# Shaping a nanobody against a bacterial ATP-binding protein

The target, an ATP-binding protein from a Gammaproteobacteria bacterium: MPGQQTLTLALRNDLTEISRIADEIEAFGEAHDWEMQWIYNTNLALDELITNSISYGELDDRDDAIRVMLHVDDGTLTVVMEDDGAPFNPFEEAPVPDIDADVDDRNIGGLGVFFVKTIASDYNYQRIDGINRVTLVQESKEQ

The starting nanobody: EVQLVESGGGLVQAGGSLRLSCVASGINVSINVLAWYRQPPGNERDWVATIYNDYLMYADSVKGRFTVSRDNAKNTLYLQMNSLEPEDTATYYCWDYLRKIWGQGTLVTVSS

The two are predicted to dock like this:
Amino acid sequence: MPGQQTLTLALRNDLTEISRIADEIEAFGEAHDWEMQWIYNTNLALDELITNSISYGELDDRDDAIRVMLHVDDGTLTVVMEDDGAPFNPFEEAPVPDIDADVDDRNIGGLGVFFVKTIASDYNYQRIDGINRVTLVQESKEQ
Amino acid sequence: EVQLVESGGGLVQAGGSLRLSCVASGINVSINVLAWYRQPPGNERDWVATIYNDYLMYADSVKGRFTVSRDNAKNTLYLQMNSLEPEDTATYYCWDYLRKIWGQGTLVTVSS
């Protein structure tokens, strides 16, 4: 019984980082026998949130422009994403994806924040001392 | 490696029905967020429908006529198309949201 597991990731201000951390999260989750649904949901949610942060956050070009922490305790996965960019609450301000005609396939994160709200049992945005912090909580579906 | 392979397209009369299949490998259709898109001749790809777990979403133009379903044992996503109209003529594609992978497409032609 390891009841707690933590993964911390730092990302550059670059969309290619999304695929890199998806691979790292998959490897970590597999090594710790996470549900495949947890891995998938987390990576898709982070794809959307990181894209928003890079697109709207006016981030600097640093190796740690975005920081992500994943923490599992007793069947609960908590994801915290932080950046020090411009204030941007994705749950209020993210554009409604255009899921109709003419959707660019590079922008087919088209479920947008709706997906994040659907899979999370709780979600929160805070602006604290110049830091944007998004917190997502996901409960185990069937354990 | 993720692959999506569409099939089941063809020529059908207006008012008819057709069922498309998308066989997946490298992903699990019961877990992934998957969608159908279509590309009418000479036009951009249009969203048709999305399935995630119990969530089913449809473009307004196809609501009530198209149904998405899946067979987890065959790792296959389906699109049942009823009451087809000439405007439904397009190449239909399966899409995986996370890996951003398209299939090769299957052509549906609806004749008046």

The site is mostly helical. One stretch of the target presents Gln37, Tyr40, Asn41, Asn43, Leu44 and Asp47, and a more hydrophobic stretch presents Ile108, Leu111, Phe114, Phe115, Thr118 and Ile119. Numbering is sequential along each chain and follows no antibody scheme.

None of these nanobodies has been made or assayed, so all structures and outcomes are predictions. Each trial mutates the incumbent, the best nanobody so far, and is compared with it.

## CDR3 and CDR2 along the target's helices

What does Asp96→Asn do in CDR3? It is predicted to destabilize the complex. Asp96 only grazes the target's Tyr40, and with the neutral amide in its place the nanobody cannot be positioned reliably, so contacts offer no explanation.

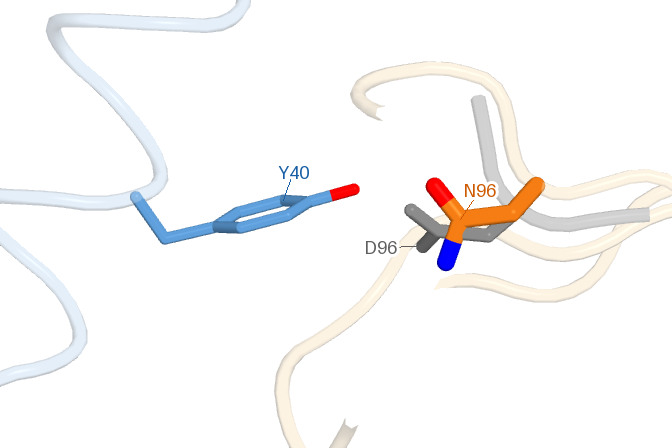
Asp96→Asn beside target Tyr40, with the old side chain in gray, the new one in orange and the target residue in blue. Throughout, dashed lines are the polar contacts of just the one model drawn; the text counts only contacts that most of the models share.

How does Tyr52→Gln fare in CDR2? It scores about level with the incumbent, which stays. Tyr52 hydrogen-bonds to target Asn41 and lies against Phe115 and Ile119, whereas glutamine keeps only Phe115. The salt bridge from binder Arg99 to target Glu26 also goes, so these lost contacts may count for little.

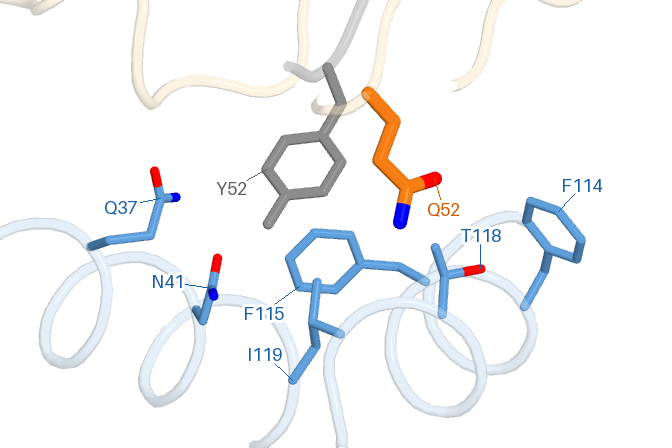
Tyr52→Gln among target residues including Asn41, Phe115 and Ile119.

What comes of Leu98→Ile in CDR3? The result is a predicted loss. Leu98 rests against target Tyr40, Asn43 and Leu44. Isoleucine branches nearer the backbone and may fit less easily, but the variant's placement is too uncertain to tell.

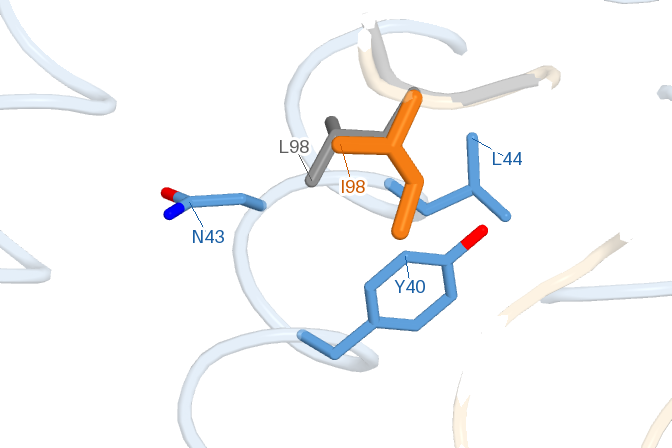
Leu98→Ile, overlaid on the earlier design's pose, with target Tyr40, Asn43 and Leu44.

What about Asp96→Glu? This brings a large predicted gain and becomes the incumbent. Where aspartate hardly reaches target Tyr40, glutamate hydrogen-bonds to it, probably because the extra methylene carries the same charge farther. Binder Leu98 also picks up target Asp47. The gain comes despite lost contacts with target Ile108 and Leu111, and a lost salt bridge from binder Lys100 to target Asp47.

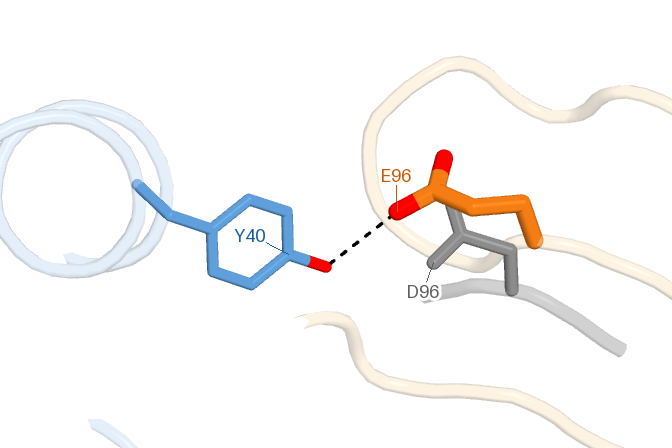
Asp96→Glu beside target Tyr40.

## CDR1 and the surroundings of target Tyr40

What happens with Asn32→Val in CDR1? It is predicted to stabilize the complex and is carried forward with Glu96. Both side chains lean on target Tyr40, but compact, nonpolar valine plausibly suits the ring better. Next door, binder Ile31 gains a backbone hydrogen bond to target Gln37, while binder Val33 stops packing against Tyr40.

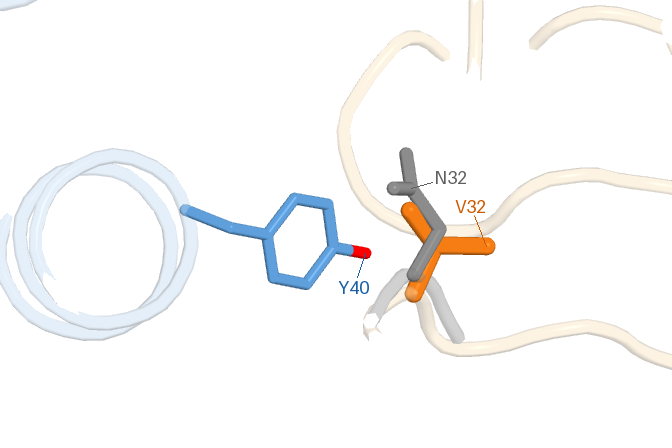
Asn32→Val next to target Tyr40.

How do Ile31→Asn in CDR1 and Trp95→Ser in CDR3 fare together? The pair scores far below the incumbent. Asn31 holds on to target Gln37 but gives up isoleucine's contacts with Met36 and Tyr40. Trp95 touches target Val103 in the incumbent, serine finds no lasting partner, and the nanobody shifts. Lost hydrophobic bulk is a likely cause, though neither mutation can be blamed alone.

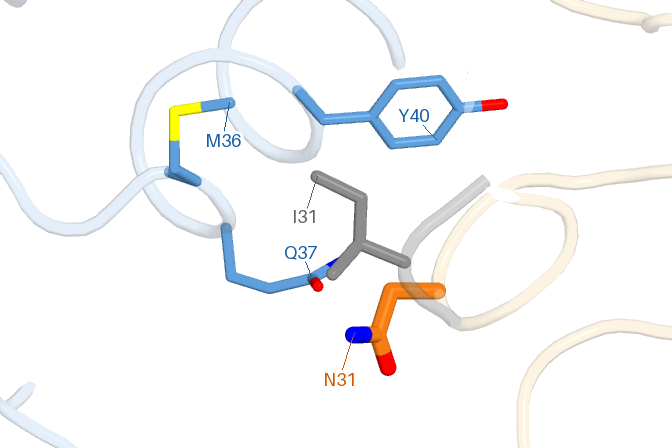
Ile31→Asn with target Met36, Gln37 and Tyr40.

What is the effect of Val32→Leu? There is a predicted loss. Leucine still meets target Tyr40, but over in CDR3, Tyr97 leaves target Phe115 and Leu98 leaves target Asp47. The longer side chain may nudge the loops out of place, and contacts regained elsewhere apparently do not compensate.

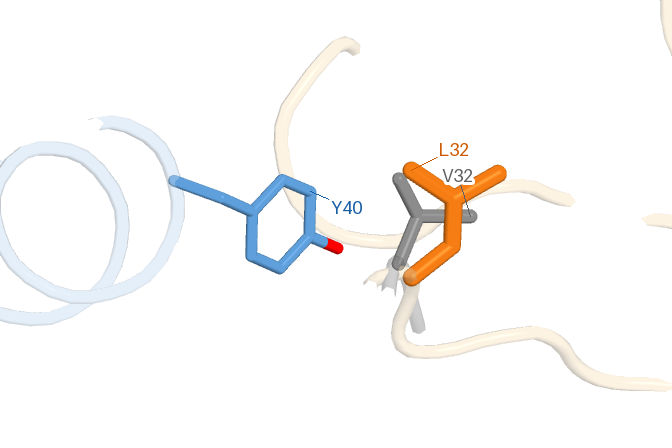
Val32→Leu beside target Tyr40.

## The surface between target Tyr40 and Phe115

Where does Leu98→Val land? It scores below the incumbent. Leucine now touches target Tyr40, Asn43 and Asp47, and the shorter valine trades Asp47 for Leu44. Binder Lys100 regains its salt bridge without rescuing the design, which suggests that shape at position 98 matters more.

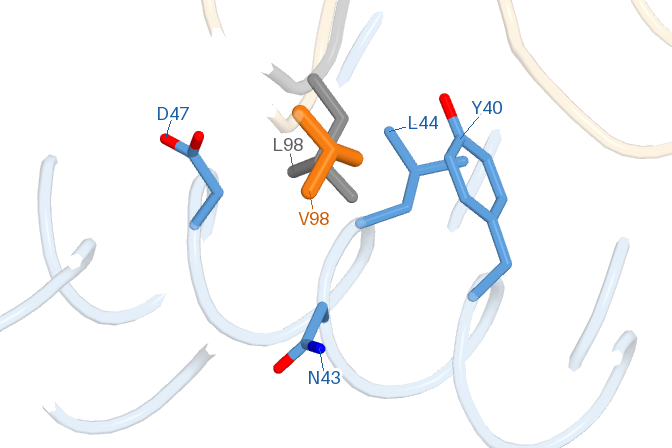
Leu98→Val with target Tyr40, Asn43, Leu44 and Asp47.

What does Leu98→Ile do now that the binder carries Glu96 and Val32? It is predicted to destabilize the complex greatly. Like valine, isoleucine keeps target Tyr40 and Asn43 and exchanges Asp47 for Leu44. Since it is the same size as leucine, the likely problem is the branch at the beta carbon, which it shares with valine.

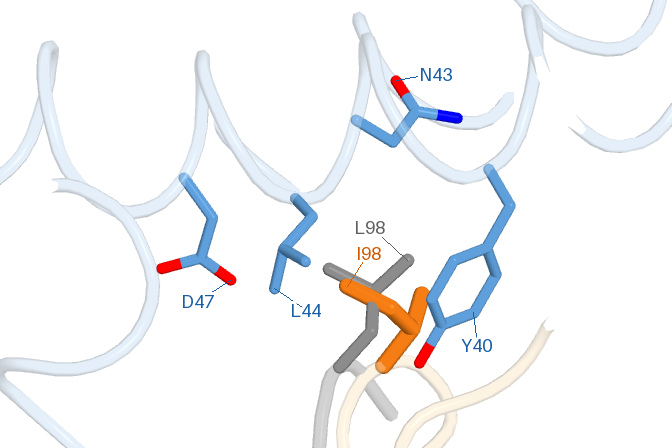
Leu98→Ile among target Tyr40, Asn43, Leu44 and Asp47.

How does the neighboring CDR3 mutation Tyr97→Leu compare? It gives a predicted loss. Either residue contacts target Leu44 and Phe115, although a broad ring may cover them better. Binder Leu98 also loses target Asp47, and the binder exchanges its Arg99 salt bridge for the one from Lys100, so the cost may be partly indirect.

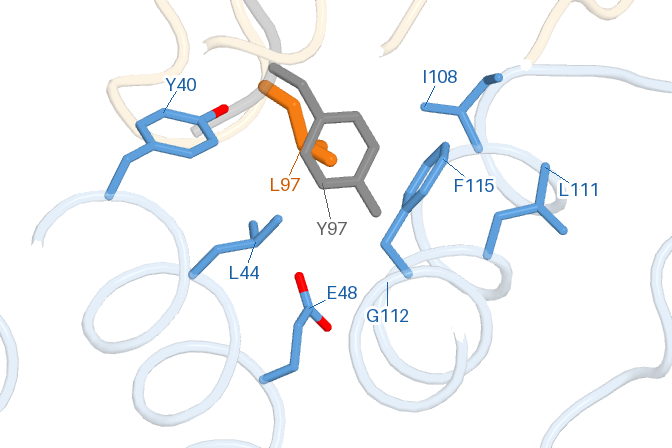
Tyr97→Leu amid target residues including Leu44, Ile108, Leu111 and Phe115.

What follows from Val33→Met in CDR1? Predicted stability is essentially unchanged, and valine stays. The backbone hydrogen bond to target Tyr40 survives, and methionine reaches Leu44 and Leu111 as well as Phe115. However, the nanobody shifts and its Tyr97 loses target Leu44 and Phe115, so methionine may simply take over surface that was already covered.

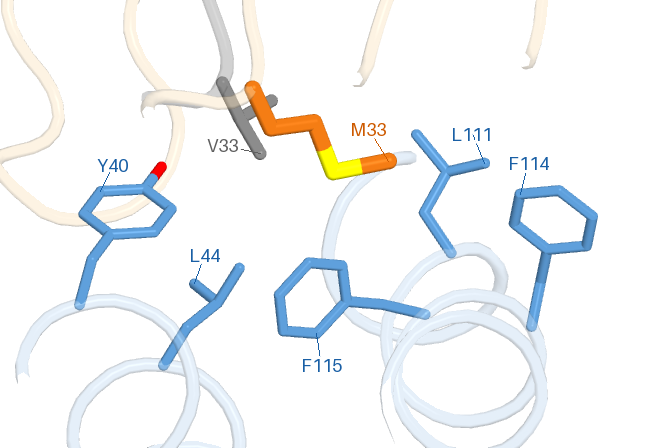
Val33→Met with target Tyr40, Leu44, Leu111, Phe114 and Phe115.

And Leu98→Phe, back in CDR3? The variant scores below the incumbent. Phenylalanine retains target Tyr40, Asn43 and Asp47 and adds Ala22, so the contacts alone do not explain the result. A rigid ring may sit less comfortably on this partly polar surface.

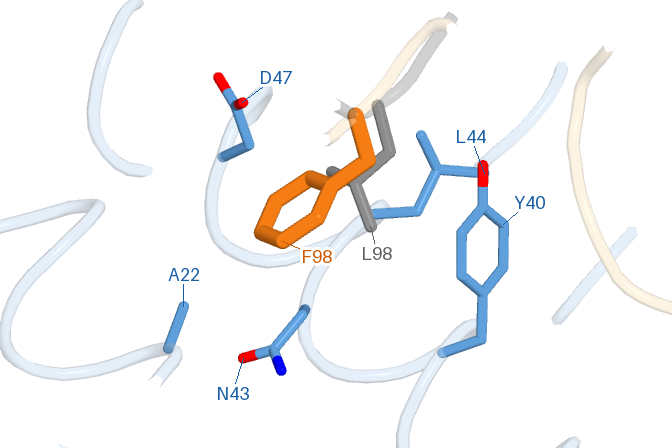
Leu98→Phe with target Ala22, Tyr40, Asn43, Leu44 and Asp47.

## CDR2 and its partner loops

What do Tyr52→Phe and Asn53→Gln do together in CDR2? They are predicted to stabilize the complex, and both enter the incumbent. Without the hydroxyl, residue 52 loses its hydrogen bond to target Asn41 but adds Leu44 and Thr118 to its contacts with Phe115 and Ile119. Asn53 only brushes target Gln37, and Gln53 also skims Asn41, Thr118 and Ile119. A nonpolar ring settling into a hydrophobic patch is a plausible reason, but no trial separates the two mutations.

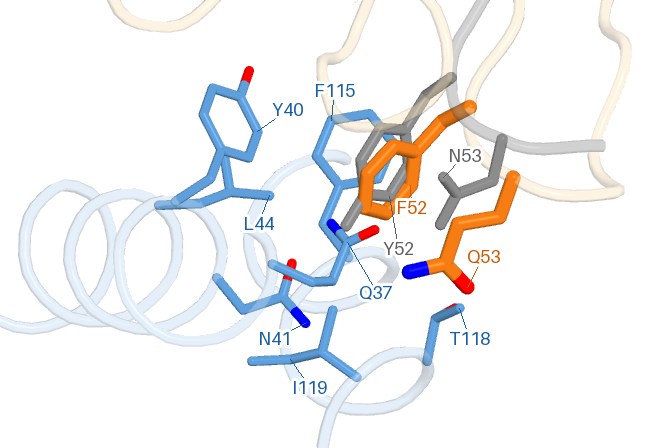
Tyr52→Phe and Asn53→Gln with target residues including Gln37, Asn41, Leu44, Phe115, Thr118 and Ile119.

How does CDR1 respond to Val32→Tyr? The mutation is predicted to destabilize the complex. Tyrosine lies against target Tyr40 as valine does, but binder Ile31 loses its backbone hydrogen bond to target Gln37. The added bulk may disturb the adjacent backbone.

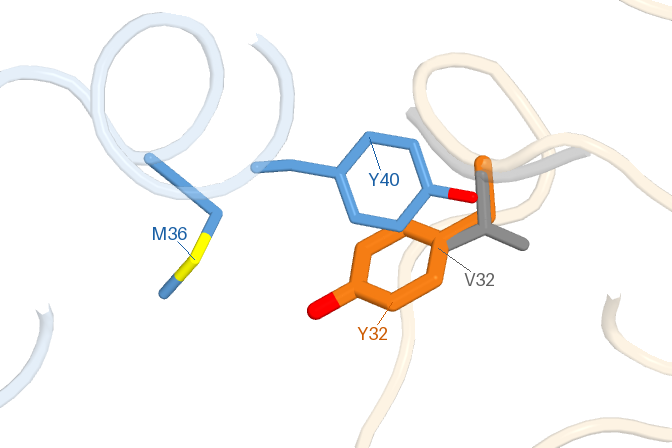
Val32→Tyr near target Met36 and Tyr40.

What does the charge reversal Lys100→Glu do in CDR3? It brings no clear predicted gain or loss, and lysine is retained. Neither side chain keeps a steady hold on the target in this design, which probably explains why the charge matters so little.

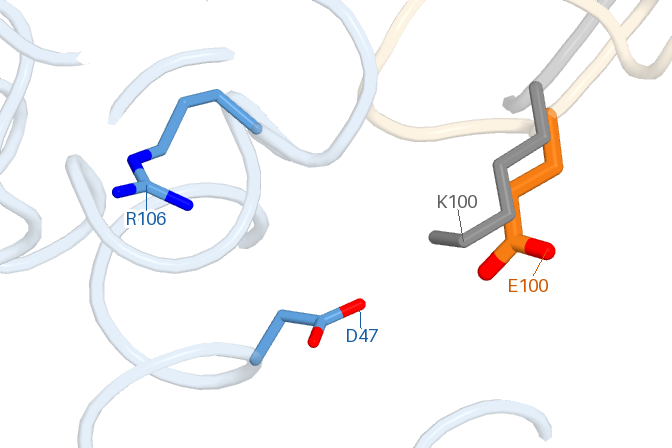
Lys100→Glu with target Asp47 and Arg106.

What results from pairing Val32→Trp in CDR1 with Phe52→Leu in CDR2? Together they score below the incumbent. Tryptophan keeps valine's contact with target Tyr40. Leu52 retains target Phe115 and Thr118 and gains Phe114, but lets go of Leu44 and Ile119. CDR3 also loses contacts with target Phe115 and Asp47. Crowding at position 32, poorer coverage at 52, or both could be responsible.

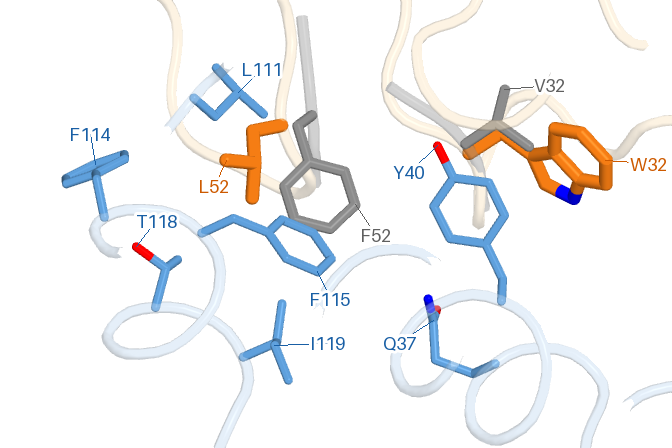
Phe52→Leu and Val32→Trp with target residues including Tyr40, Phe114, Phe115, Thr118 and Ile119.

## The whole interface

The best design carries Asn32→Val, Tyr52→Phe, Asn53→Gln and Asp96→Glu. It scores far above the start, and its interface is predicted with confidence.

Its sequence: EVQLVESGGGLVQAGGSLRLSCVASGINVSIVVLAWYRQPPGNERDWVATIFQDYLMYADSVKGRFTVSRDNAKNTLYLQMNSLEPEDTATYYCWEYLRKIWGQGTLVTVSS

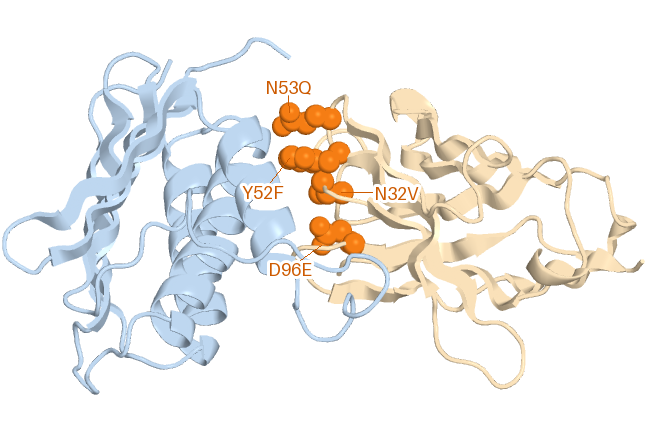
The final complex, with the target in pale blue, the binder in pale orange and the side chains that differ from the start as orange spheres.

The predictions favor a binder that surrounds target Tyr40. On the nanobody, that means a glutamate at 96 long enough to hydrogen-bond to it, a compact valine at 32, a backbone hydrogen bond from 33, and leucine at 98. Binder Ile31 extends this patch to target Met36 and Gln37.

Around target Phe115 and Leu44, the favored design places aromatic rings at binder positions 52 and 97, with Phe52 accompanied by Gln53. Binder Tyr55 covers target Phe114 and Thr118, and binder Met57 adds to the packing on Phe115.

The predictions argue against asparagine at binder position 96, side chains larger than valine at 32, beta-branched residues or phenylalanine at 98, leucine at 97, and small polar residues at 31 and 95 together. They show little reward for a longer side chain at 33 or for a particular charge at 100.